# Substitutions in a minibinder against a HIRAN domain protein

The target was a HIRAN domain-containing protein from Bacillota, possibly just one domain of it. The site centred on a strand near its C-terminus, flanked by loops and a helical patch.

Target sequence: MEEKRYFAIVCLNSYFGAKILKPGMNLVLKKEPENEFDAEAIGVYLEPVGKVGYVANSIHTVPRGCCSAGRLYDHFNEQAYGVVRFVLENTAIAEFWEEKPPKSYGQEQELLIIVKSNI

Starting minibinder, 84 residues: SVSLEELIKLAMKFKAEGKAPLIPVKNKNGEPYIVFRLNIYISEEIRRVWDKYAELIAKAKSEEEKNELLKQMLKELLDVAARQ

This is the structural model for those sequences.
């Protein structure tokens, strides 16, 4: 019987902020074994935008009911996925997927595209 | 290539009611970006356009190439949305 795993996304304000995330968005998780500050670091990516934060990995940042990056680390090799479920002011909660989530069709959704502004 | 001004004009047709259609943001280095917020019916064609560009952008070799692909992606999404 499979049990759903959740994680929190932190450091959003160091990238584009939480406002670019919406429930239902697909995320890519990539390990950063060369990270100077955390050998268990997992970067969070929103295609096509790029890196938007990190999976929470401290007792001060991991919410009750969420897995830390360290607890997810051994569930995937190079790449895993997430689906955004809740968006808060400075963080977001996503569902962990070991494999790419199924695509969804047939509904209106808000899509976000980021383009560099030269002026 | 597609101009930012043209993209802004096209995107205004698809803003969600009560929400800003464009959100100015900055990356970690302070470089300015615009988030285009589009309220679009997710058809198979929209998904195919998205998937095509996600792959192309993943292979891009420079930030300039990535940004041009993002503008082209946005244009194609808007063109499909206009036909739906």
């Amino acid at each position: 019987m499979e049990e759903k795993r959740y994680f929190a996304i932190v450091c959003l304000n160091s990238y584009f902020g939480a406002k670019i995330l919406k429930p239902g968005m697909n995320l890519v998780l990539k390990k950063e074994p060369e990270n100077e500050f955390d050998a268990e670091a997992i970067g969070v990516y929103l295609e096509p935008v790029g890196k938007v934060g990190y999976v929470a990995n401290s007792i001060h940042t991991v919410p009750r009911g969420c897995c830390s990056a360290g607890r997810l680390y051994d569930h995937f090799n190079e790449q895993a996925y997430g689906v955004v479920r809740f968006v808060l002011e400075n963080t977001a909660i996503a569902e962990f997927w070991e494999e790419k989530p199924p695509k969804s069709y047939g509904q209106e959704q808000e899509l976000l595209i980021i383009v560099k502004s030269n002026i | 290539s597609v101009s930012l001004e043209e993209l802004i004009k096209l995107a205004m047709k698809f803003k969600a009611e009560g929400k800003a259609p464009l959100i100015p943001v900055k990356n970690k280095n302070g470089e300015p970006y615009i988030v285009f917020r589009l309220n679009i019916y997710i058809s198979e064609e929209i998904r195919r356009v998205w998937d095509k560009y996600a792959e192309l952008i993943a292979k891009a070799k420079s930030e300039e190439e990535k940004n041009e692909l993002l503008k082209q992606m946005l244009k194609e999404l808007l063109d499909v949305a206009a036909r739906q």

All structures and binding outcomes here were predicted by computation, and none was measured.

In the starting model, the binder's second strand, roughly Pro32 to Ile42, paired backbone to backbone with the target between Gly106 and Ser117. The binder's second and third helices covered target Pro48, Leu111, Ile113 and Val115. Each mutant was made from, and compared with, the working design, meaning the best binder up to that point.

## 1. Positions 27 and 38

The first mutant carried tryptophan in place of Asn27 and glutamine in place of Leu38. Asn27, on the first strand, had grazed target Tyr15 and Phe16, while Leu38 had paired with the backbone of target Leu111. The combination was predicted to diminish binding. No reliable pose emerged, so contacts could not explain the loss or assign it to either substitution.

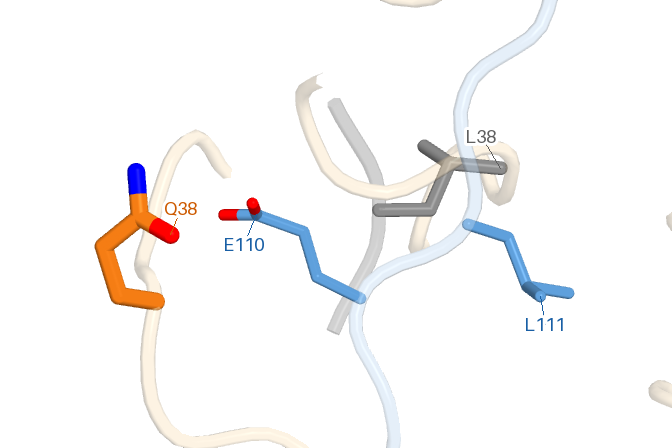
Glutamine (orange) in place of Leu38 (gray), overlaid on the earlier design's pose beside target Glu110 and Leu111 (blue). In every panel, a dashed line is a polar contact in that particular model; the description keeps to bonds found in a majority of the models.

## 2. Positions 27 and 42

Next came valine in place of Asn27 and serine in place of Ile42. At the end of the pairing strand, Ile42 had made backbone hydrogen bonds to target Gly106 and Gln107 and rested against target Gln109 and Leu111. This mutant underperformed in silico and could not be placed with confidence. Serine may have removed useful hydrophobic cover, although losing Asn27, as in the first mutant, could also have been responsible.

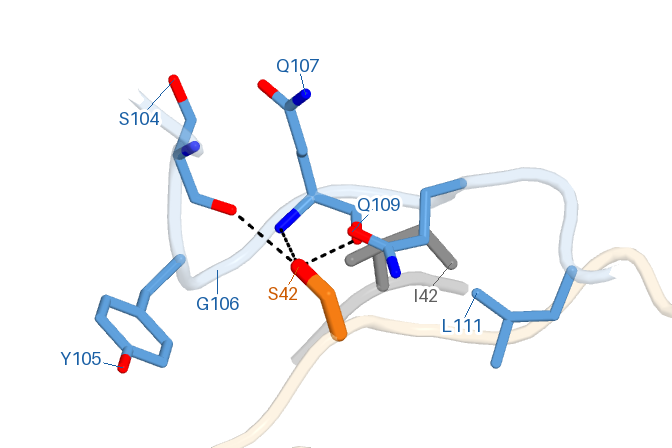
Serine in place of Ile42, with target Gly106, Gln107, Gln109 and Leu111.

## 3. Positions 37 and 47

This mutant had phenylalanine in place of Arg37 and aspartate in place of Arg47. Arg37 had touched target Leu112 and formed a salt bridge with target Glu110, close to the like charge of target Lys22. Arg47, on the second helix, had leaned on target Lys103 and Tyr105.

The pair was predicted to boost binding and entered the working design. Phe37 settled against target Ile20, Lys22, Met25 and Glu110, while Asp47 made a salt bridge to target Lys103 and a hydrogen bond to target Tyr105. The ring plausibly suited that partly hydrophobic patch, but this comparison isolated neither substitution.

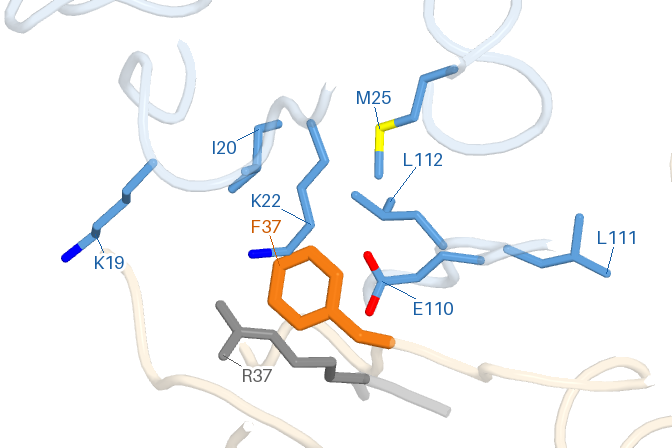
Phenylalanine in place of Arg37, among target Ile20, Lys22, Met25, Glu110 and Leu112.

## 4. Position 43

Threonine in place of Ser43 altered a loop residue that only brushed target Tyr105. Predicted binding was essentially unchanged, and serine stayed. Threonine made the same glancing contact, so its extra methyl group probably had little to engage.

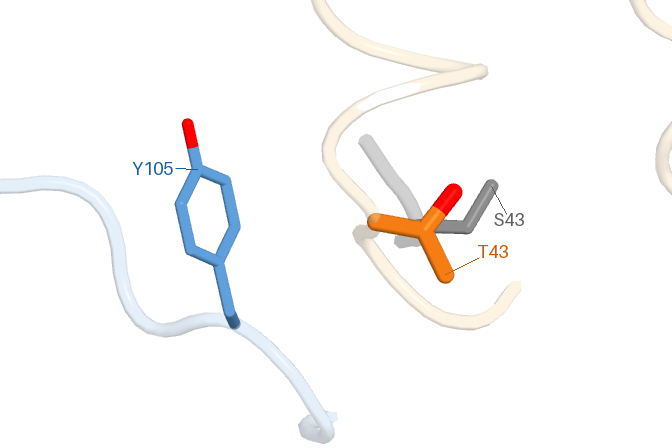
Threonine in place of Ser43, near target Tyr105.

## 5. Position 35

Alanine in place of Val35 shortened a pairing-strand side chain that had contacted target Ile20, Leu112 and Ile114. In silico, the mutant outperformed the working design by a wide margin and replaced it. Of those partners Ala35 kept only Ile114, while binder Val25 and Asn27 came to rest on target Phe16. A few contacts lapsed elsewhere. Valine may have been too bulky here, with alanine letting the neighbouring strand seat better.

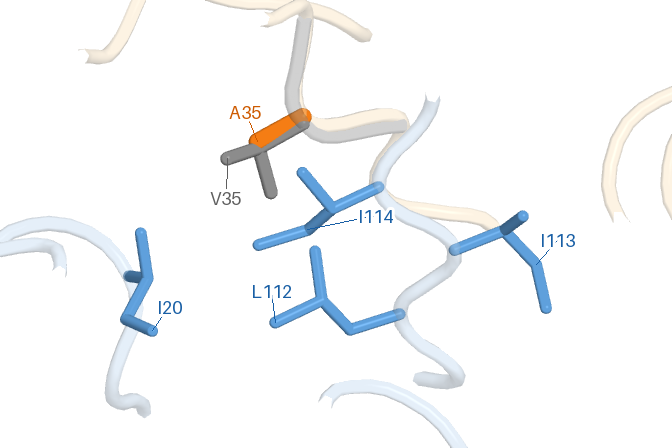
Alanine in place of Val35, with target Ile20, Leu112, Ile113 and Ile114.

## 6. Positions 32 and 43

Aspartate in place of Pro32 was combined with arginine in place of Ser43. Pro32 had lain against target Ser117 and bonded to its backbone, whereas Ser43 had scarcely reached target Tyr105. Predicted binding diminished sharply, and no dependable pose remained. Proline may have organised that end of the strand, but arginine's share of the loss was unresolved.

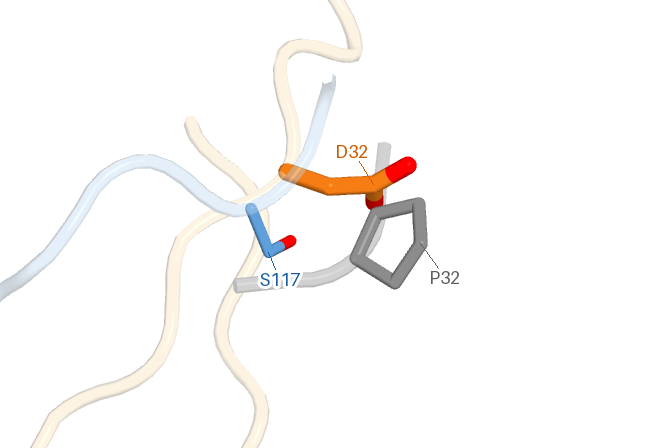
Aspartate in place of Pro32, beside target Ser117.

## 7. Position 26

On the first strand, arginine in place of Lys26 changed a residue at the fringe of target Tyr15 and Phe16. The two versions performed alike in silico, and lysine was kept. Arginine remained just as peripheral and carried the same charge, which probably explained the tie.

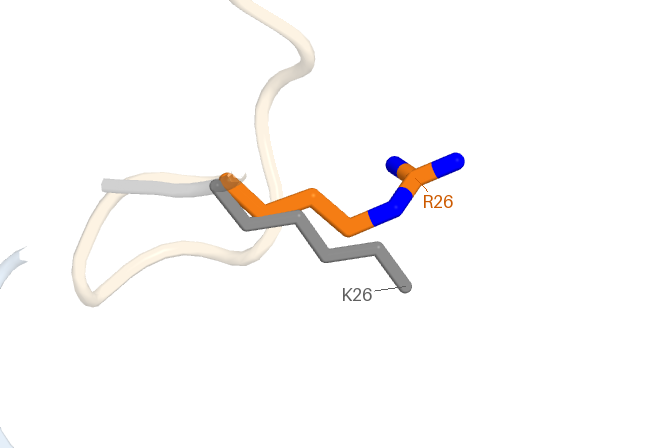
Arginine in place of Lys26, with no target residue near enough to draw.

## 8. Positions 36 and 70

Here the substitutions were valine in place of Phe36 and phenylalanine in place of Leu70. Phe36 had paired with target Ile113 and covered target Val115, while Leu70, on the third helix, had touched target Pro48 and Ile113.

The mutant underperformed in silico. Val36 kept the backbone bond but lost target Val115. Phe70 additionally reached target Ile114, from which binder Ala35 withdrew. Moving the ring from strand to helix may have upset the fit, through either substitution or both.

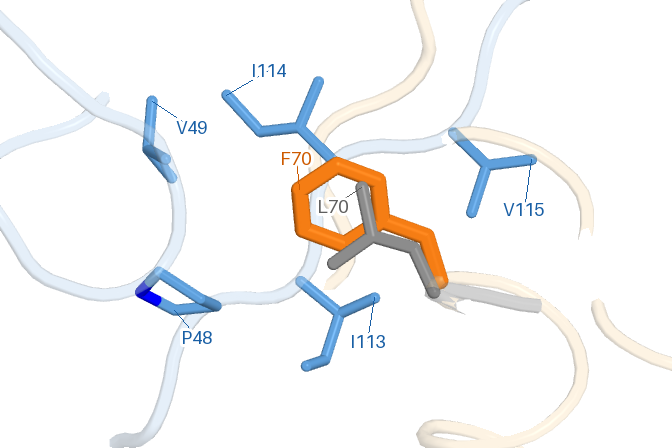
Phenylalanine in place of Leu70, with target Pro48, Val49, Ile113, Ile114 and Val115.

## 9. Position 44

Aspartate in place of Glu44 trimmed a second-helix residue that had rested on target Tyr105. Computed binding hardly moved, so glutamate remained. Asp44 only skimmed the tyrosine, but binder Ile40 and Tyr41 gained contacts along the target strand, perhaps in compensation.

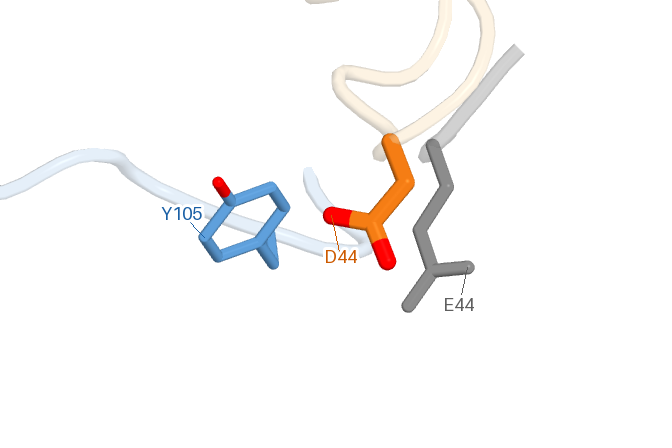
Aspartate in place of Glu44, beside target Tyr105.

## 10. Position 51

Further along that helix, asparagine in place of Asp51 neutralised a residue that had formed a salt bridge with target Lys103. This made no appreciable difference to predicted binding and was not retained. Asn51 hardly reached the lysine, suggesting that the bridge had been worth little, as is common for charge pairs exposed to water.

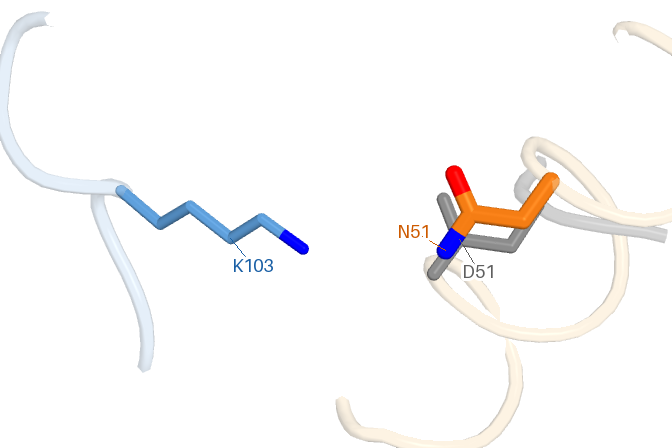
Asparagine in place of Asp51, near target Lys103.

## 11. Position 47

Arginine in place of Asp47 restored the starting residue. The aspartate had held a salt bridge to target Lys103 and a hydrogen bond to target Tyr105. The reversal was predicted to boost binding greatly, and it joined the working design.

Arg47 lay against target Tyr105 with neither polar bond, while binder Phe36 and Leu38 closed on target Ile113 and some other packing was lost. Arginine's long, flat-ended side chain may have suited the tyrosine ring, though the contacts did not fully explain so large a gain. In hindsight, Phe37 had probably carried the third mutant.

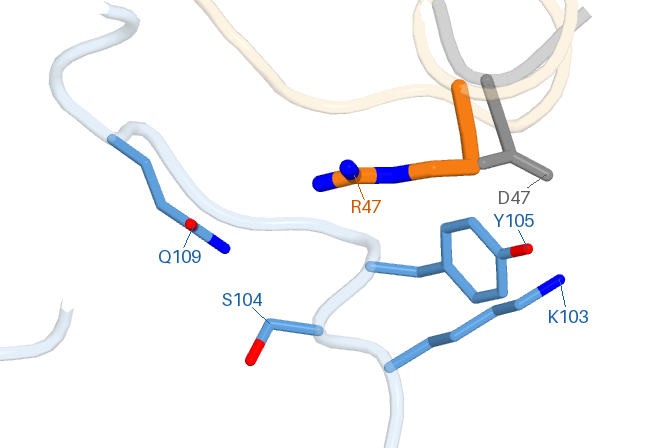
Arginine in place of Asp47, with target Lys103, Ser104, Tyr105 and Gln109.

## 12. Positions 54 and 74

Tyrosine in place of Ala54 and tryptophan in place of Leu74 enlarged helical residues that had touched target Glu47 and Ile113, respectively. The mutant underperformed badly in silico. Both rings kept the same partners, so the contacts offered no clear cause. Crowding between the helices and the target was one possibility.

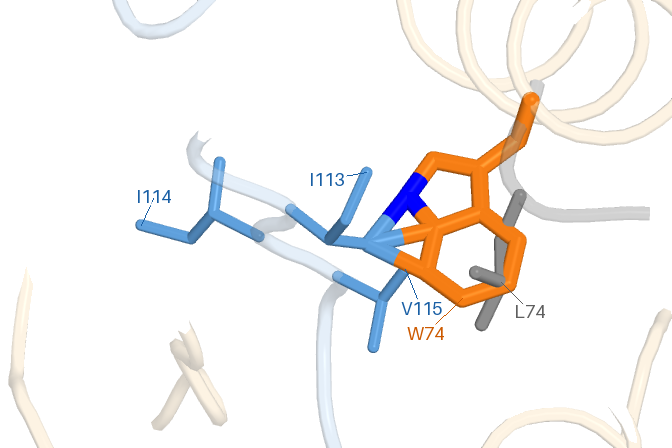
Tryptophan in place of Leu74, beside target Ile113, Ile114 and Val115.

## 13. Positions 21, 33 and 54

This mutant combined glutamate in place of Pro21, methionine in place of Tyr33 and leucine in place of Ala54. Pro21, on the first strand, had lacked a steady partner. Tyr33 had spanned target Phe16 and Ile114 to Lys116, and Ala54 had met target Glu47.

Together they were predicted to boost binding, and all three were carried forward. Glu21 formed a salt bridge with target Lys22, despite the nearby negative charge of target Glu110. Met33 released target Phe16 but kept the strand contacts, and Leu54 extended to target Pro48. Binder Pro24 and Val25 also engaged target Lys19. The new charge pair or the added packing may have helped, but no substitution was tested alone.

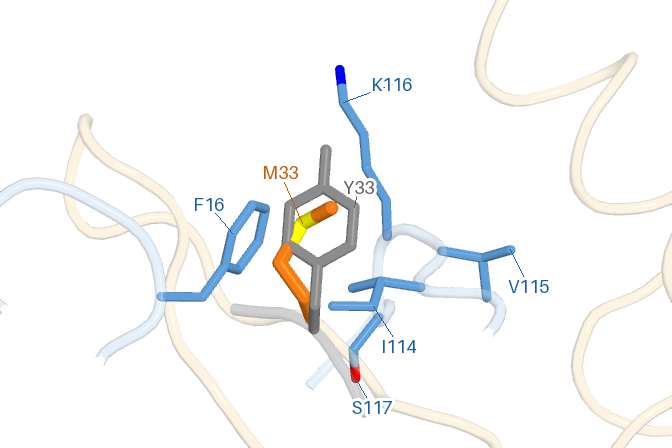
Methionine in place of Tyr33, with target Phe16 and Ile114 to Ser117.

## 14. Position 19

Arginine in place of Lys19 changed a binder loop residue that by then only grazed target Glu108. The result was a draw in silico, leaving lysine in the working design. Arg19 found no lasting partner, so the position probably contributed little.

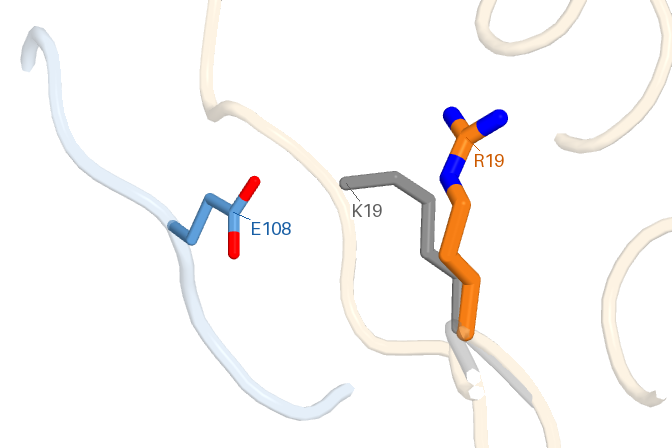
Arginine in place of binder Lys19, near target Glu108.

## 15. Positions 33, 37 and 41

The pairing strand received tyrosine in place of Met33, arginine in place of Phe37 and asparagine in place of Tyr41. Met33 had lain along target Ile114 to Lys116, Phe37 on the patch around target Ile20 and Met25, and Tyr41 against target Gly106 and Gln107.

The set was predicted to diminish binding. Tyr33 regained target Phe16, but Asn41 made only faint contact. Arg37 bonded to target Glu110 and the backbone of target Lys19 and Ile20, yet lost target Met25 and sat near target Lys22, whose bridge to binder Glu21 disappeared. Lost packing and charge repulsion may have outweighed the new polar bonds.

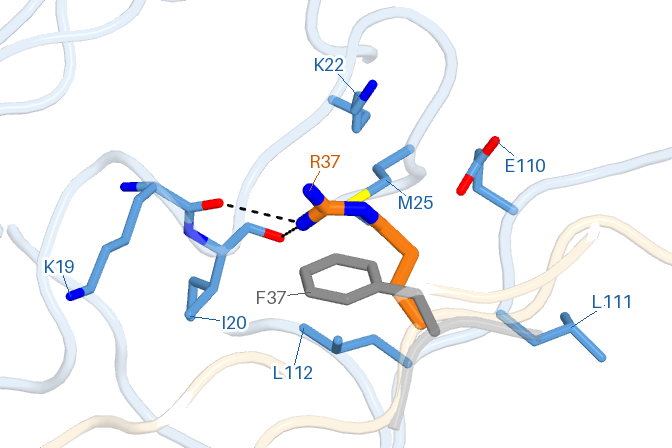
Arginine in place of Phe37, among target Lys19, Ile20, Lys22, Met25 and Glu110.

## 16. Positions 37, 66 and 74

Asparagine in place of Phe37 came with isoleucine in place of Lys66 and phenylalanine in place of Leu74. Phe37 had covered target Ile20, Lys22, Met25, Glu110 and Leu112. On the third helix, Lys66 had brushed target Pro48 to Gly50, and Leu74 had contacted target Ile113.

Predicted binding diminished steeply. Asn37 held only target Glu110, with a hydrogen bond, Ile66 had no stable partner, and Phe74 stayed on target Ile113. Binder Pro24 and Val25 let go of target Lys19. Uncovering the hydrophobic patch was a likely cause, although the helix substitutions could have contributed.

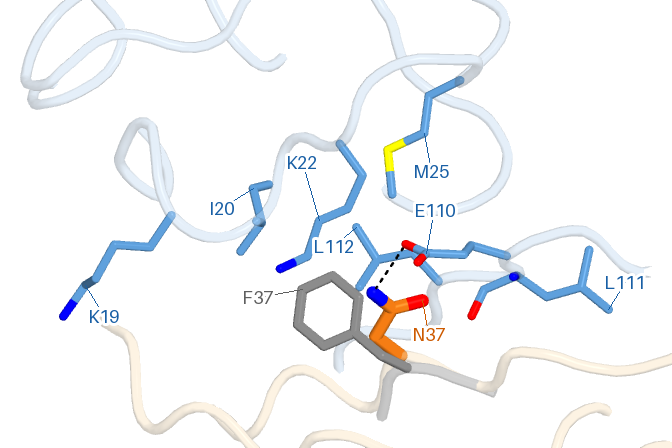
Asparagine in place of Phe37, among target Ile20, Lys22, Met25, Glu110 and Leu112.

## What the predictions favoured

The thirteenth mutant was the best overall, far outperforming the start in silico with a confidently modelled interface. It differed from the start by carrying Glu21, Met33, Ala35, Phe37 and Leu54.

Final sequence: SVSLEELIKLAMKFKAEGKAELIPVKNKNGEPMIAFFLNIYISEEIRRVWDKYLELIAKAKSEEEKNELLKQMLKELLDVAARQ

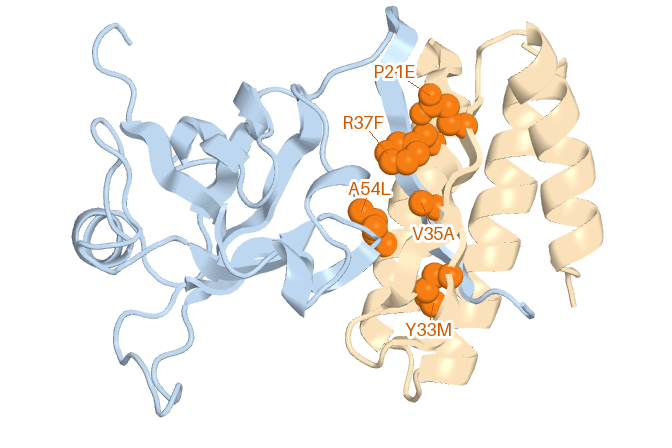
The final complex, with the target pale blue, the binder pale orange and side chains that differ from the start as orange spheres.

The predictions favoured a binder strand paired along target Gly106 to Ser117, backed by hydrophobic helix residues (binder Trp50, Leu54, Leu70, Met73, Leu74 and Leu77) around target Pro48 and Ile113. The clearest preferences, each tested alone, were for a small alanine at binder position 35, facing target Ile114, and for arginine over aspartate at 47, against target Tyr105. Combined substitutions pointed to an aromatic ring at 37, over target Ile20 and Met25, while binder Glu21, Met33 and Leu54 were supported only as a group.

Conservative changes at binder positions 19, 26, 43, 44 and 51 left predicted binding about level, and salt bridges were a poor guide. With the caution that these substitutions came in combinations, the predictions favoured keeping binder Asn27, Pro32 and Phe36, avoiding polar replacements for Leu38, Tyr41 and Ile42, and keeping bulky aromatics out of helix positions 54, 70 and 74.